Nanobody design against an FeS-binding protein from an Omnitrophica bacterium

Target sequence: MQEIKIELFIPGEFKDEPIICDMIKNFKVSMKIVEASFSTESGWAYLILSGEDDEINRVFDFLRKKGINVEVREK

Starting nanobody, numbered sequentially rather than by an antibody scheme: QVQLVESGGGLVQPRGSLRLSCAASGFTSDIFFISWYRQAPGKEREMVSTILMRSGSTNYSDSVKGRFTISRDNAKNTVYLHMNSLKPEDTAVYYCNARQRGRSPWGQGTQVTVSS

Structure prediction before any mutation:
């Protein structure tokens, strides 16, 4: 079980896709929202994901396959 | 309280280059990211490029990847859009937008016209 701090930018082309919901629903991870800002034009979130390393990697693969970049933050 | 002012637009020939500037004033320390959008006549406004203010990470729409570069100068509170290999379909009013806690201010826009 690890906690990892990530930053997401979700372009507006994904406005009709439940990206955040799918991250929680389809993977064995929990999420704390530190800060977030979303509109129909774009979304940004600073999150703490908790889960097993292989589950967190599956979340990153899910996002990468959609072309959504995930930035791991040191602090 | 943040104000954004775009500049650098103009008339340019195809395959030419322009550099747009988005100067931010006010309390800029709480800006999460700055984006460039564009809107051509009769079309919806579309995102062009974004830079995350903390990490410096950048995003580009597919239509501009490899041709446009977003960058910032933290000392001047200014974000730039370097536009290369311009095409007539890049003709639009270009706007910068900042995302802050509770606010999302827009600039006034700057016209870019690429002659056909």
């Amino acid at each position: 079980m690890q906690e990892i701090k990530i930053e997401l930018f979700i372009p507006g082309e994904f406005k009709d896709e439940p990206i955040i919901c799918d991250m929680i629903k389809n993977f064995k991870v929990s999420m704390k929202i530190v800060e977030a800002s979303f509109s129909t034009e774009s979304g940004w979130a600073y999150l703490i994901l908790s889960g097993e390393d292989d589950e967190i990697n599956r979340v990153f693969d899910f996002l990468r396959k959609k072309g959504i970049n995930v930035e791991v933050r040191e602090k | 309280q943040v104000q954004l002012v775009e500049s650098g637009g103009g008339l340019v020939q195809p395959r030419g280059s322009l550099r747009l500037s988005c100067a931010a004033s006010g309390f800029t320390s709480d800006i999460f990211f700055i984006s460039w959008y564009r809107q051509a006549p009769g079309k919806e406004r579309e995102m062009v490029s974004t830079i995350l203010m903390r990490s410096g990470s950048t995003n580009y729409s597919d239509s501009v990847k490899g041709r446009f570069t977003i960058s910032r100068d933290n000392a001047k509170n200014t974000v730039y859009l370097h536009m290369n290999s311009l095409k007539p379909e890049d003709t639009a009013v270009y706007y910068c937008n900042a995302r802050q806690r509770g606010r999302s201010p827009w600039g006034q826009g700057t016209q870019v016209t690429v002659s056909s």

The structures here are computed rather than measured, so every effect on binding is a prediction.

1. S55K/S57T/R99K/S104E: probably a better binder, by prediction. In CDR2, two serines that only graze the target give way to K55, which lies against target E71 and hydrogen-bonds to the V72 backbone, and T57, which hydrogen-bonds to E71. In CDR3, K99 keeps R99's bonds to target S37, loses those to S39 and S42, and reaches W44. E104 picks up the bond to target S39, although it sits near the like-charged E41. The pose shifts as well, so no single substitution can take the credit. All four carry forward.

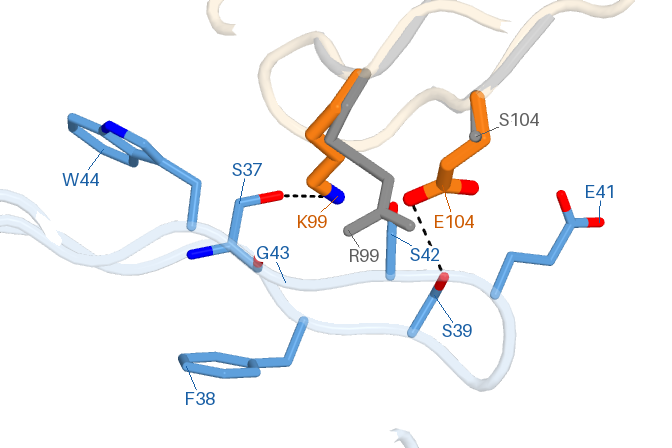
R99K and S104E near target S37, S39, E41 and W44, with the old binder laid onto the new pose, old side chains in gray, new ones in orange and target residues in blue. Throughout, dashed lines are the polar contacts of just the one model drawn; a bond that most other predictions lack is treated as absent in the text.

2. The F33I/L52Y/T57G variant is expected to keep roughly the affinity of the best design so far. In CDR1, I33 touches target W44 as well as F9. Y52 covers more of the target than leucine does and hydrogen-bonds to the backbone of F9 and N69. G57 still bonds to target E71 through its backbone but has no hydroxyl to offer. Gains and losses may cancel, and the variant is not kept.

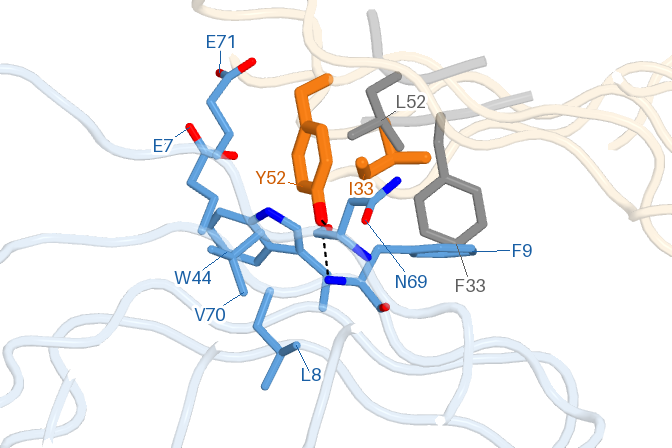
L52Y and F33I beside target E7, F9, W44, N69 and E71.

3. Per the model, F32K/F33I/L52Y probably boosts affinity. K32 gives up phenylalanine's contact with target F9, stays against W44 and forms a salt bridge with E35. I33 again touches target F9 and W44, while Y52 spreads over E7 to F9 and N69 to E71. The difference from variant 2 is that K32 is present and T57 is retained, and either could explain the better result. This becomes the best design so far.

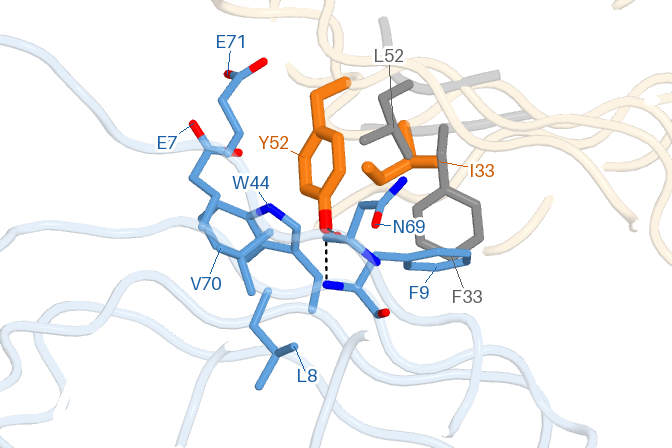
L52Y and F33I with target E7 to F9, W44 and N69 to E71.

4. With I33L/Y52H/G102Q, the binder may well bind far less avidly, the model suggests. No reliable pose emerges, so only the old contacts can guide us. Histidine is smaller and more polar than Y52 and may cover the patch around target F9 poorly. Leucine changes the branching of I33 beside target W44, and glutamine adds bulk where the G102 backbone bonds to target S37.

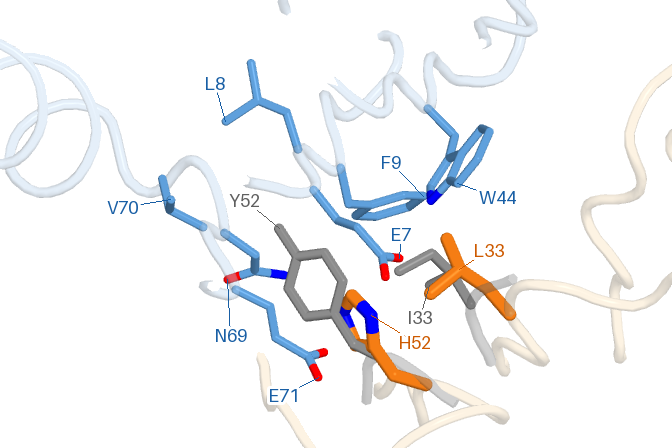
Y52H and I33L near target F9, W44, N69 and E71.

5. K32F/S35M/T50L/T57K: predicted to be a much worse binder. The model cannot place it with confidence. K32's salt bridge with target E35 is removed, as is the T57 hydroxyl beside target E71. Binder positions 35 and 50 both adjoin target F9, and the larger methionine and leucine may crowd it.

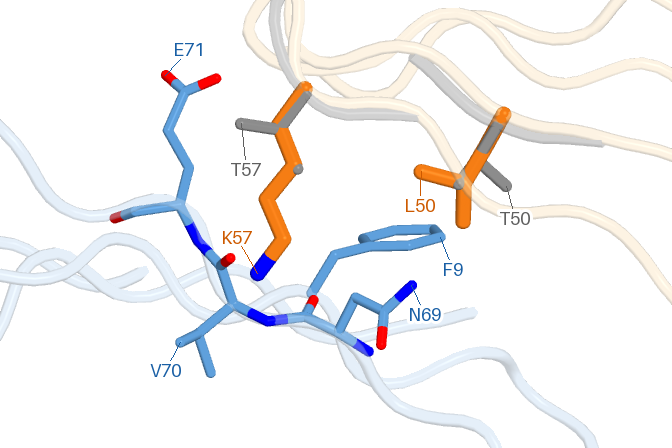
T57K and T50L near target F9, N69 and E71, with the variant laid onto the earlier design's pose.

6. The S35R/K99V/R101Q variant is predicted to lose much of its affinity, and its pose is uncertain. Valine has neither the reach nor the amine of K99, which lies along target F9 and W44 and bonds to the backbone of S37 and S42. Glutamine cannot reproduce R101's salt bridge with target E35. R35 also brings a large charged group toward target F9.

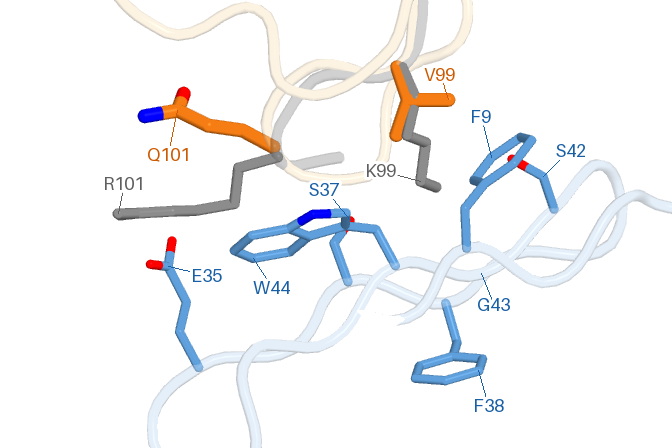
K99V and R101Q near target F9, E35, S37 and W44, with the variant laid onto the earlier design's pose.

7. Per the model, K55Y/N59T/G102S probably lowers affinity sharply, leaving no dependable pose. In the best design so far, K55 lies against target E71 and forms a salt bridge with E74, which tyrosine cannot do. Threonine may be too short to make N59's hydrogen bonds to target G67 and N69. S102 adds a side chain close to target S37.

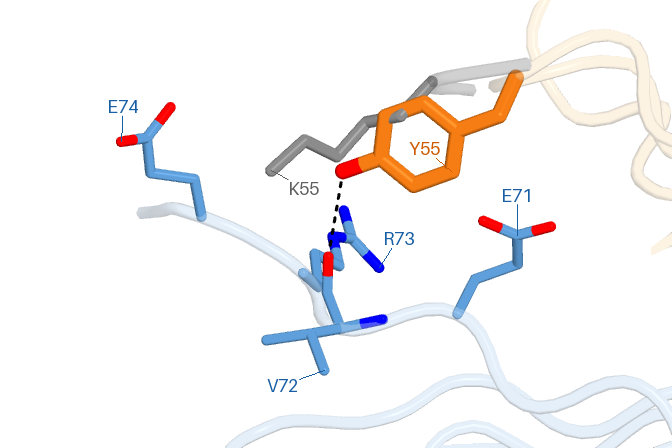
K55Y beside target E71, V72, R73 and E74.

8. With S35F/R54M/G56I/G102L, the binder may well bind much less avidly, as modelled, and its placement is unresolved. Methionine removes R54's charge from beside target R73, but also its salt bridge with E7. G56 and G102 bond through their backbones to target E71 and S37 respectively, and bulky replacements may prevent that close approach. F35 could crowd target F9.

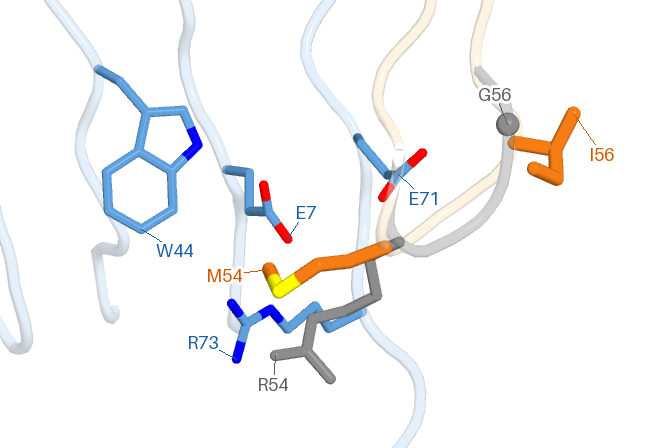
R54M and G56I near target E7, E71 and R73, with the variant laid onto the earlier design's pose.

9. T50S/Y52R/T57L: probably a far worse binder, by prediction. No convincing complex is found. Arginine puts a flexible, charged chain where the Y52 ring covers target F9 and its neighbors. Serine trims T50 beside the same F9, and leucine lacks the hydroxyl that T57 offers target E71. Nearby acidic residues on the target do not seem enough to make this set work.

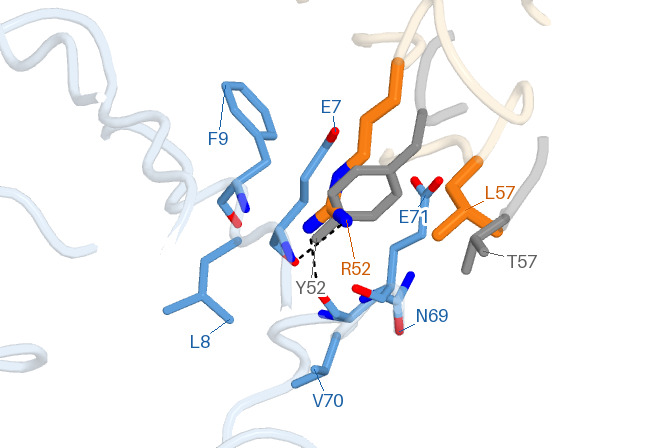
Y52R and T57L near target E7, F9, N69 and E71.

10. The K32F/I33F/Y52F variant is expected to lose a great deal of affinity. Here a pose is obtained, but it has shifted. F32 touches target F9 and W44, without the lysine's salt bridge to E35. F33 leaves target W44 and lies against F9, I10, P11 and S42. F52 contacts target F9, P11 and N69, losing the tyrosine's backbone bonds and its reach to E7, V70 and E71. The three rings together may fit the original site poorly. The variant 3 design remains the best so far.

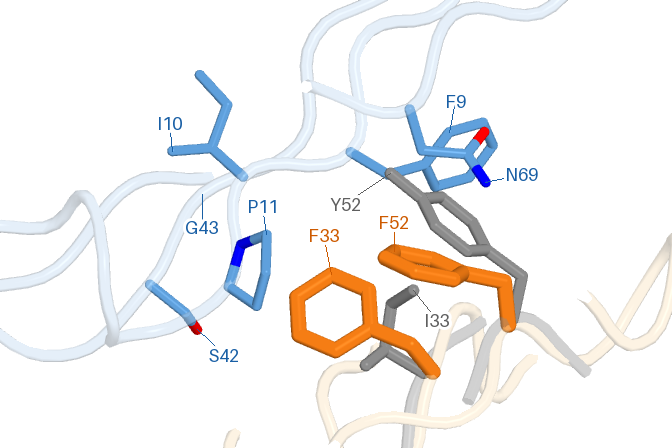
Y52F and I33F near target F9, P11, S42 and N69, with the old binder laid onto the new pose.

11. Per the model, R54G/K99Y/R101T probably lowers affinity greatly, and no trustworthy pose results. Three positive charges leave a binder that faces several acidic residues. The salt bridges from R54 to target E7 and from R101 to target E35 become impossible, and a rigid tyrosine may not fit where K99 runs between target S37 and W44.

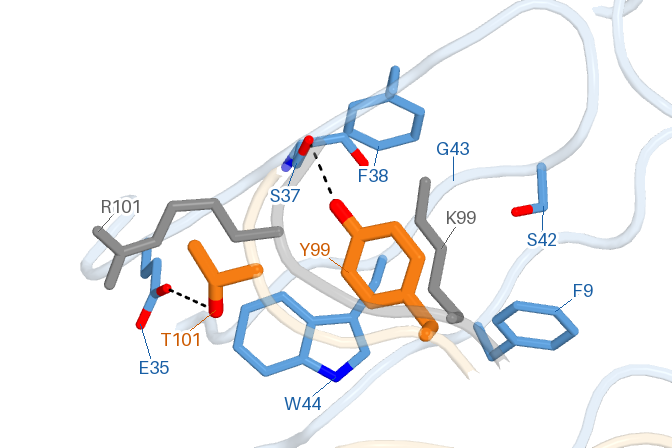
K99Y and R101T near target E35, S37, S42 and W44.

12. With K32F/Y52F/Q100I, the binder may well bind more avidly, the model suggests. F32 stays against target W44 without the salt bridge to E35. F52 loses the tyrosine's hydrogen bonds but still covers target E7, F9 and N69 to E71. I100, like the glutamine, only grazes target S37, and the contacts do not readily explain the gain. Variant 10 shares K32F/Y52F, so the contrast lies in keeping I33, adding I100, or both. This is now the best design so far.

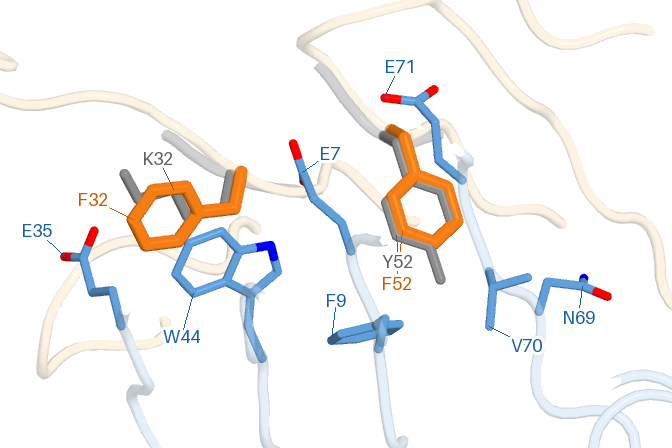
Y52F and K32F with target E7, F9, E35, W44 and E71.

13. F52L/R54T/K99R: predicted to be a much worse binder. The pose is unreliable. Leucine offers less surface than F52 to the patch around target F9, threonine forfeits R54's salt bridge with target E7, and arginine is bulkier than K99 beside target S37 and W44. L52 and R99 both occur in the starting design, which does have a pose, so neither precludes one by itself.

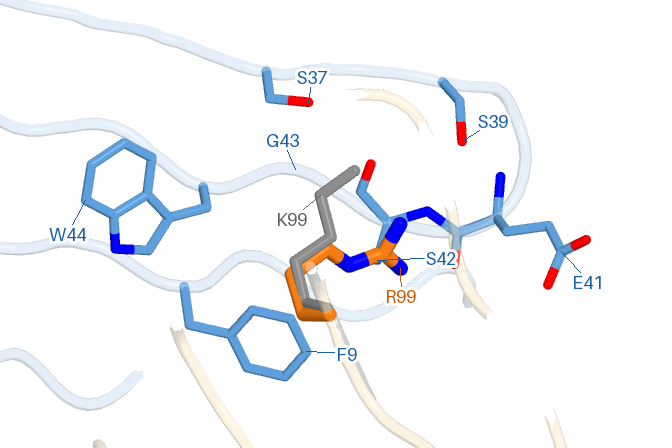
K99R near target F9, S37, S42 and W44, with the variant laid onto the earlier design's pose.

14. The F32W/S35W/K55R/E104L variant is predicted to lose much of its affinity, with no clear placement on the target. The tryptophans add bulk where F32 meets target W44 and where S35 skims target F9. R55 keeps the charge but enlarges the tip beside target R73. L104 removes the like-charge pairing with target E41, but also the side chain's ability to hydrogen-bond to S39.

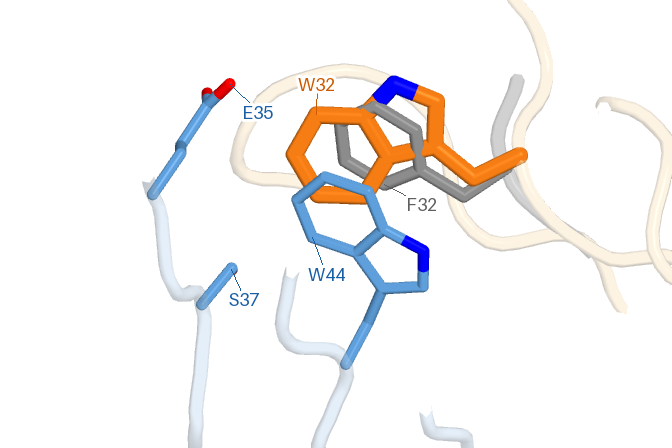
F32W near target E35, S37 and W44, with the variant laid onto the earlier design's pose.

15. Per the model, I33R/N59G/R101Y/G102D probably lowers affinity steeply, and the complex is poorly defined. R33 brings a charge to isoleucine's nonpolar contact with target F9, and G59 drops the amide that bonds to target N69. Tyrosine cannot keep R101's salt bridge with target E35, while D102 adds a negative charge near that same stretch of the target.

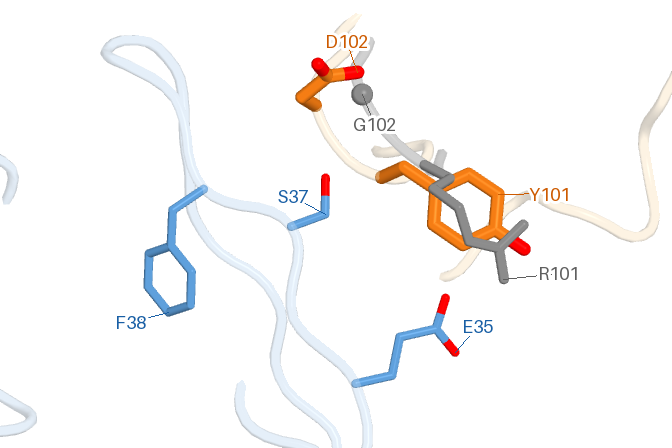
R101Y and G102D near target E35, S37 and F38, with the variant laid onto the earlier design's pose.

16. With I33V/R54E/T57E/N59D, the binder may well bind far less avidly, as modelled, and no firm pose appears. E54 might suit target R73, but it replaces a salt bridge to E7 with likely repulsion. E57 brings another acid against target E71, and D59 lacks the amide donor that N59 offers target N69. V33 shortens the side chain touching target F9. An acidic CDR2 is a plausible cause, though it is not tested alone.

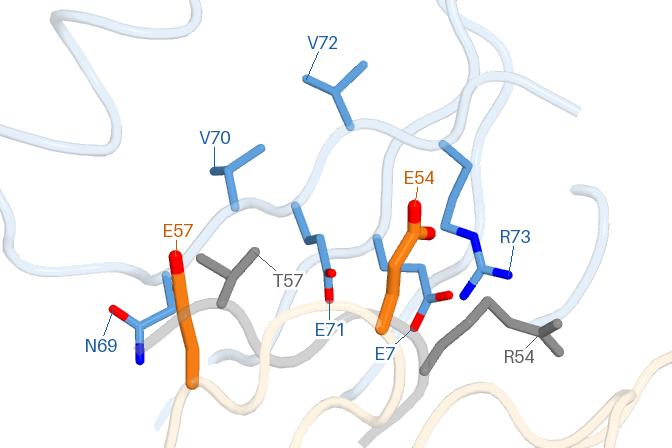
R54E and T57E near target E7, N69, E71 and R73.

17. K55H/I100Y/E104R: probably a far worse binder, by prediction. Its position on the target is uncertain. Histidine is shorter than K55 and mostly uncharged, so it may not span target E71 and R73. Y100 enlarges a residue that scarcely meets the target. R104 looks complementary to target E41, yet may disturb the hydrogen bond that E104 makes to S39. The combination is not kept.

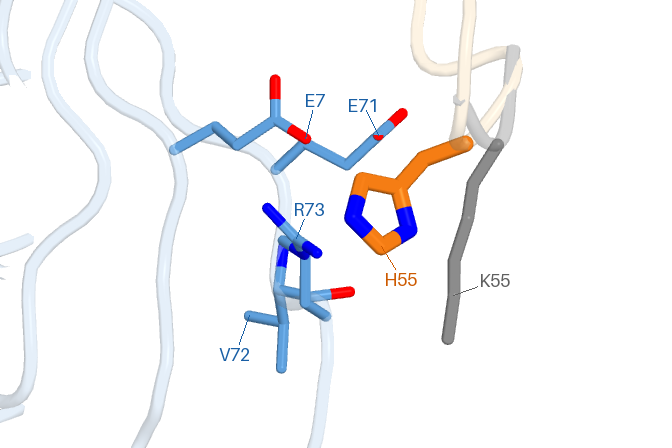
K55H near target E7, E71, V72 and R73, with the variant laid onto the earlier design's pose.

The best design overall is variant 12, which carries F33I/L52F/S55K/S57T/R99K/Q100I/S104E relative to the start. It is predicted to bind far better than the starting nanobody, with moderate confidence in the modelled interface.

Its sequence: QVQLVESGGGLVQPRGSLRLSCAASGFTSDIFIISWYRQAPGKEREMVSTIFMRKGTTNYSDSVKGRFTISRDNAKNTVYLHMNSLKPEDTAVYYCNAKIRGREPWGQGTQVTVSS

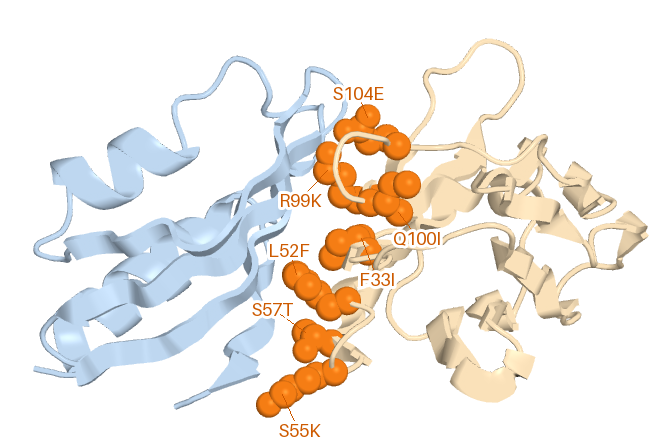
The whole final complex, with the target in pale blue, the binder in pale orange and the side chains that differ from the start as orange spheres.

What does this target want from a binder? Since every variant changes several residues, the preferences are inferred from combinations. The predictions favor nonpolar cover for the target's strand residues F9 and W44. Binder I33, T50 and an aromatic ring at 52, phenylalanine or tyrosine, surround target F9. Binder position 32 rests against target W44, and both phenylalanine and lysine appear there in improved designs.

Around this center, the predictions favor polar groups with the right reach. In CDR2, R54 pairs with target E7, K55 spans E71 and R73, G56 and T57 bond to E71, and N59 bonds to N69. In CDR3, K99 and the G102 backbone hold target S37, R101 pairs with E35, and E104 bonds to S39.

The predictions disfavor combinations that enlarge binder S35, replace G56 or G102, remove R54 or R101, put a charge at 33 or 52, or make CDR2 acidic. They also disfavor the variant with phenylalanine at 32, 33 and 52 together. The like-charge pairs of binder R54 with target R73 and binder E104 with target E41 invite repair, but every variant that replaces R54 or E104 is predicted to bind far worse, perhaps because each also makes a useful bond.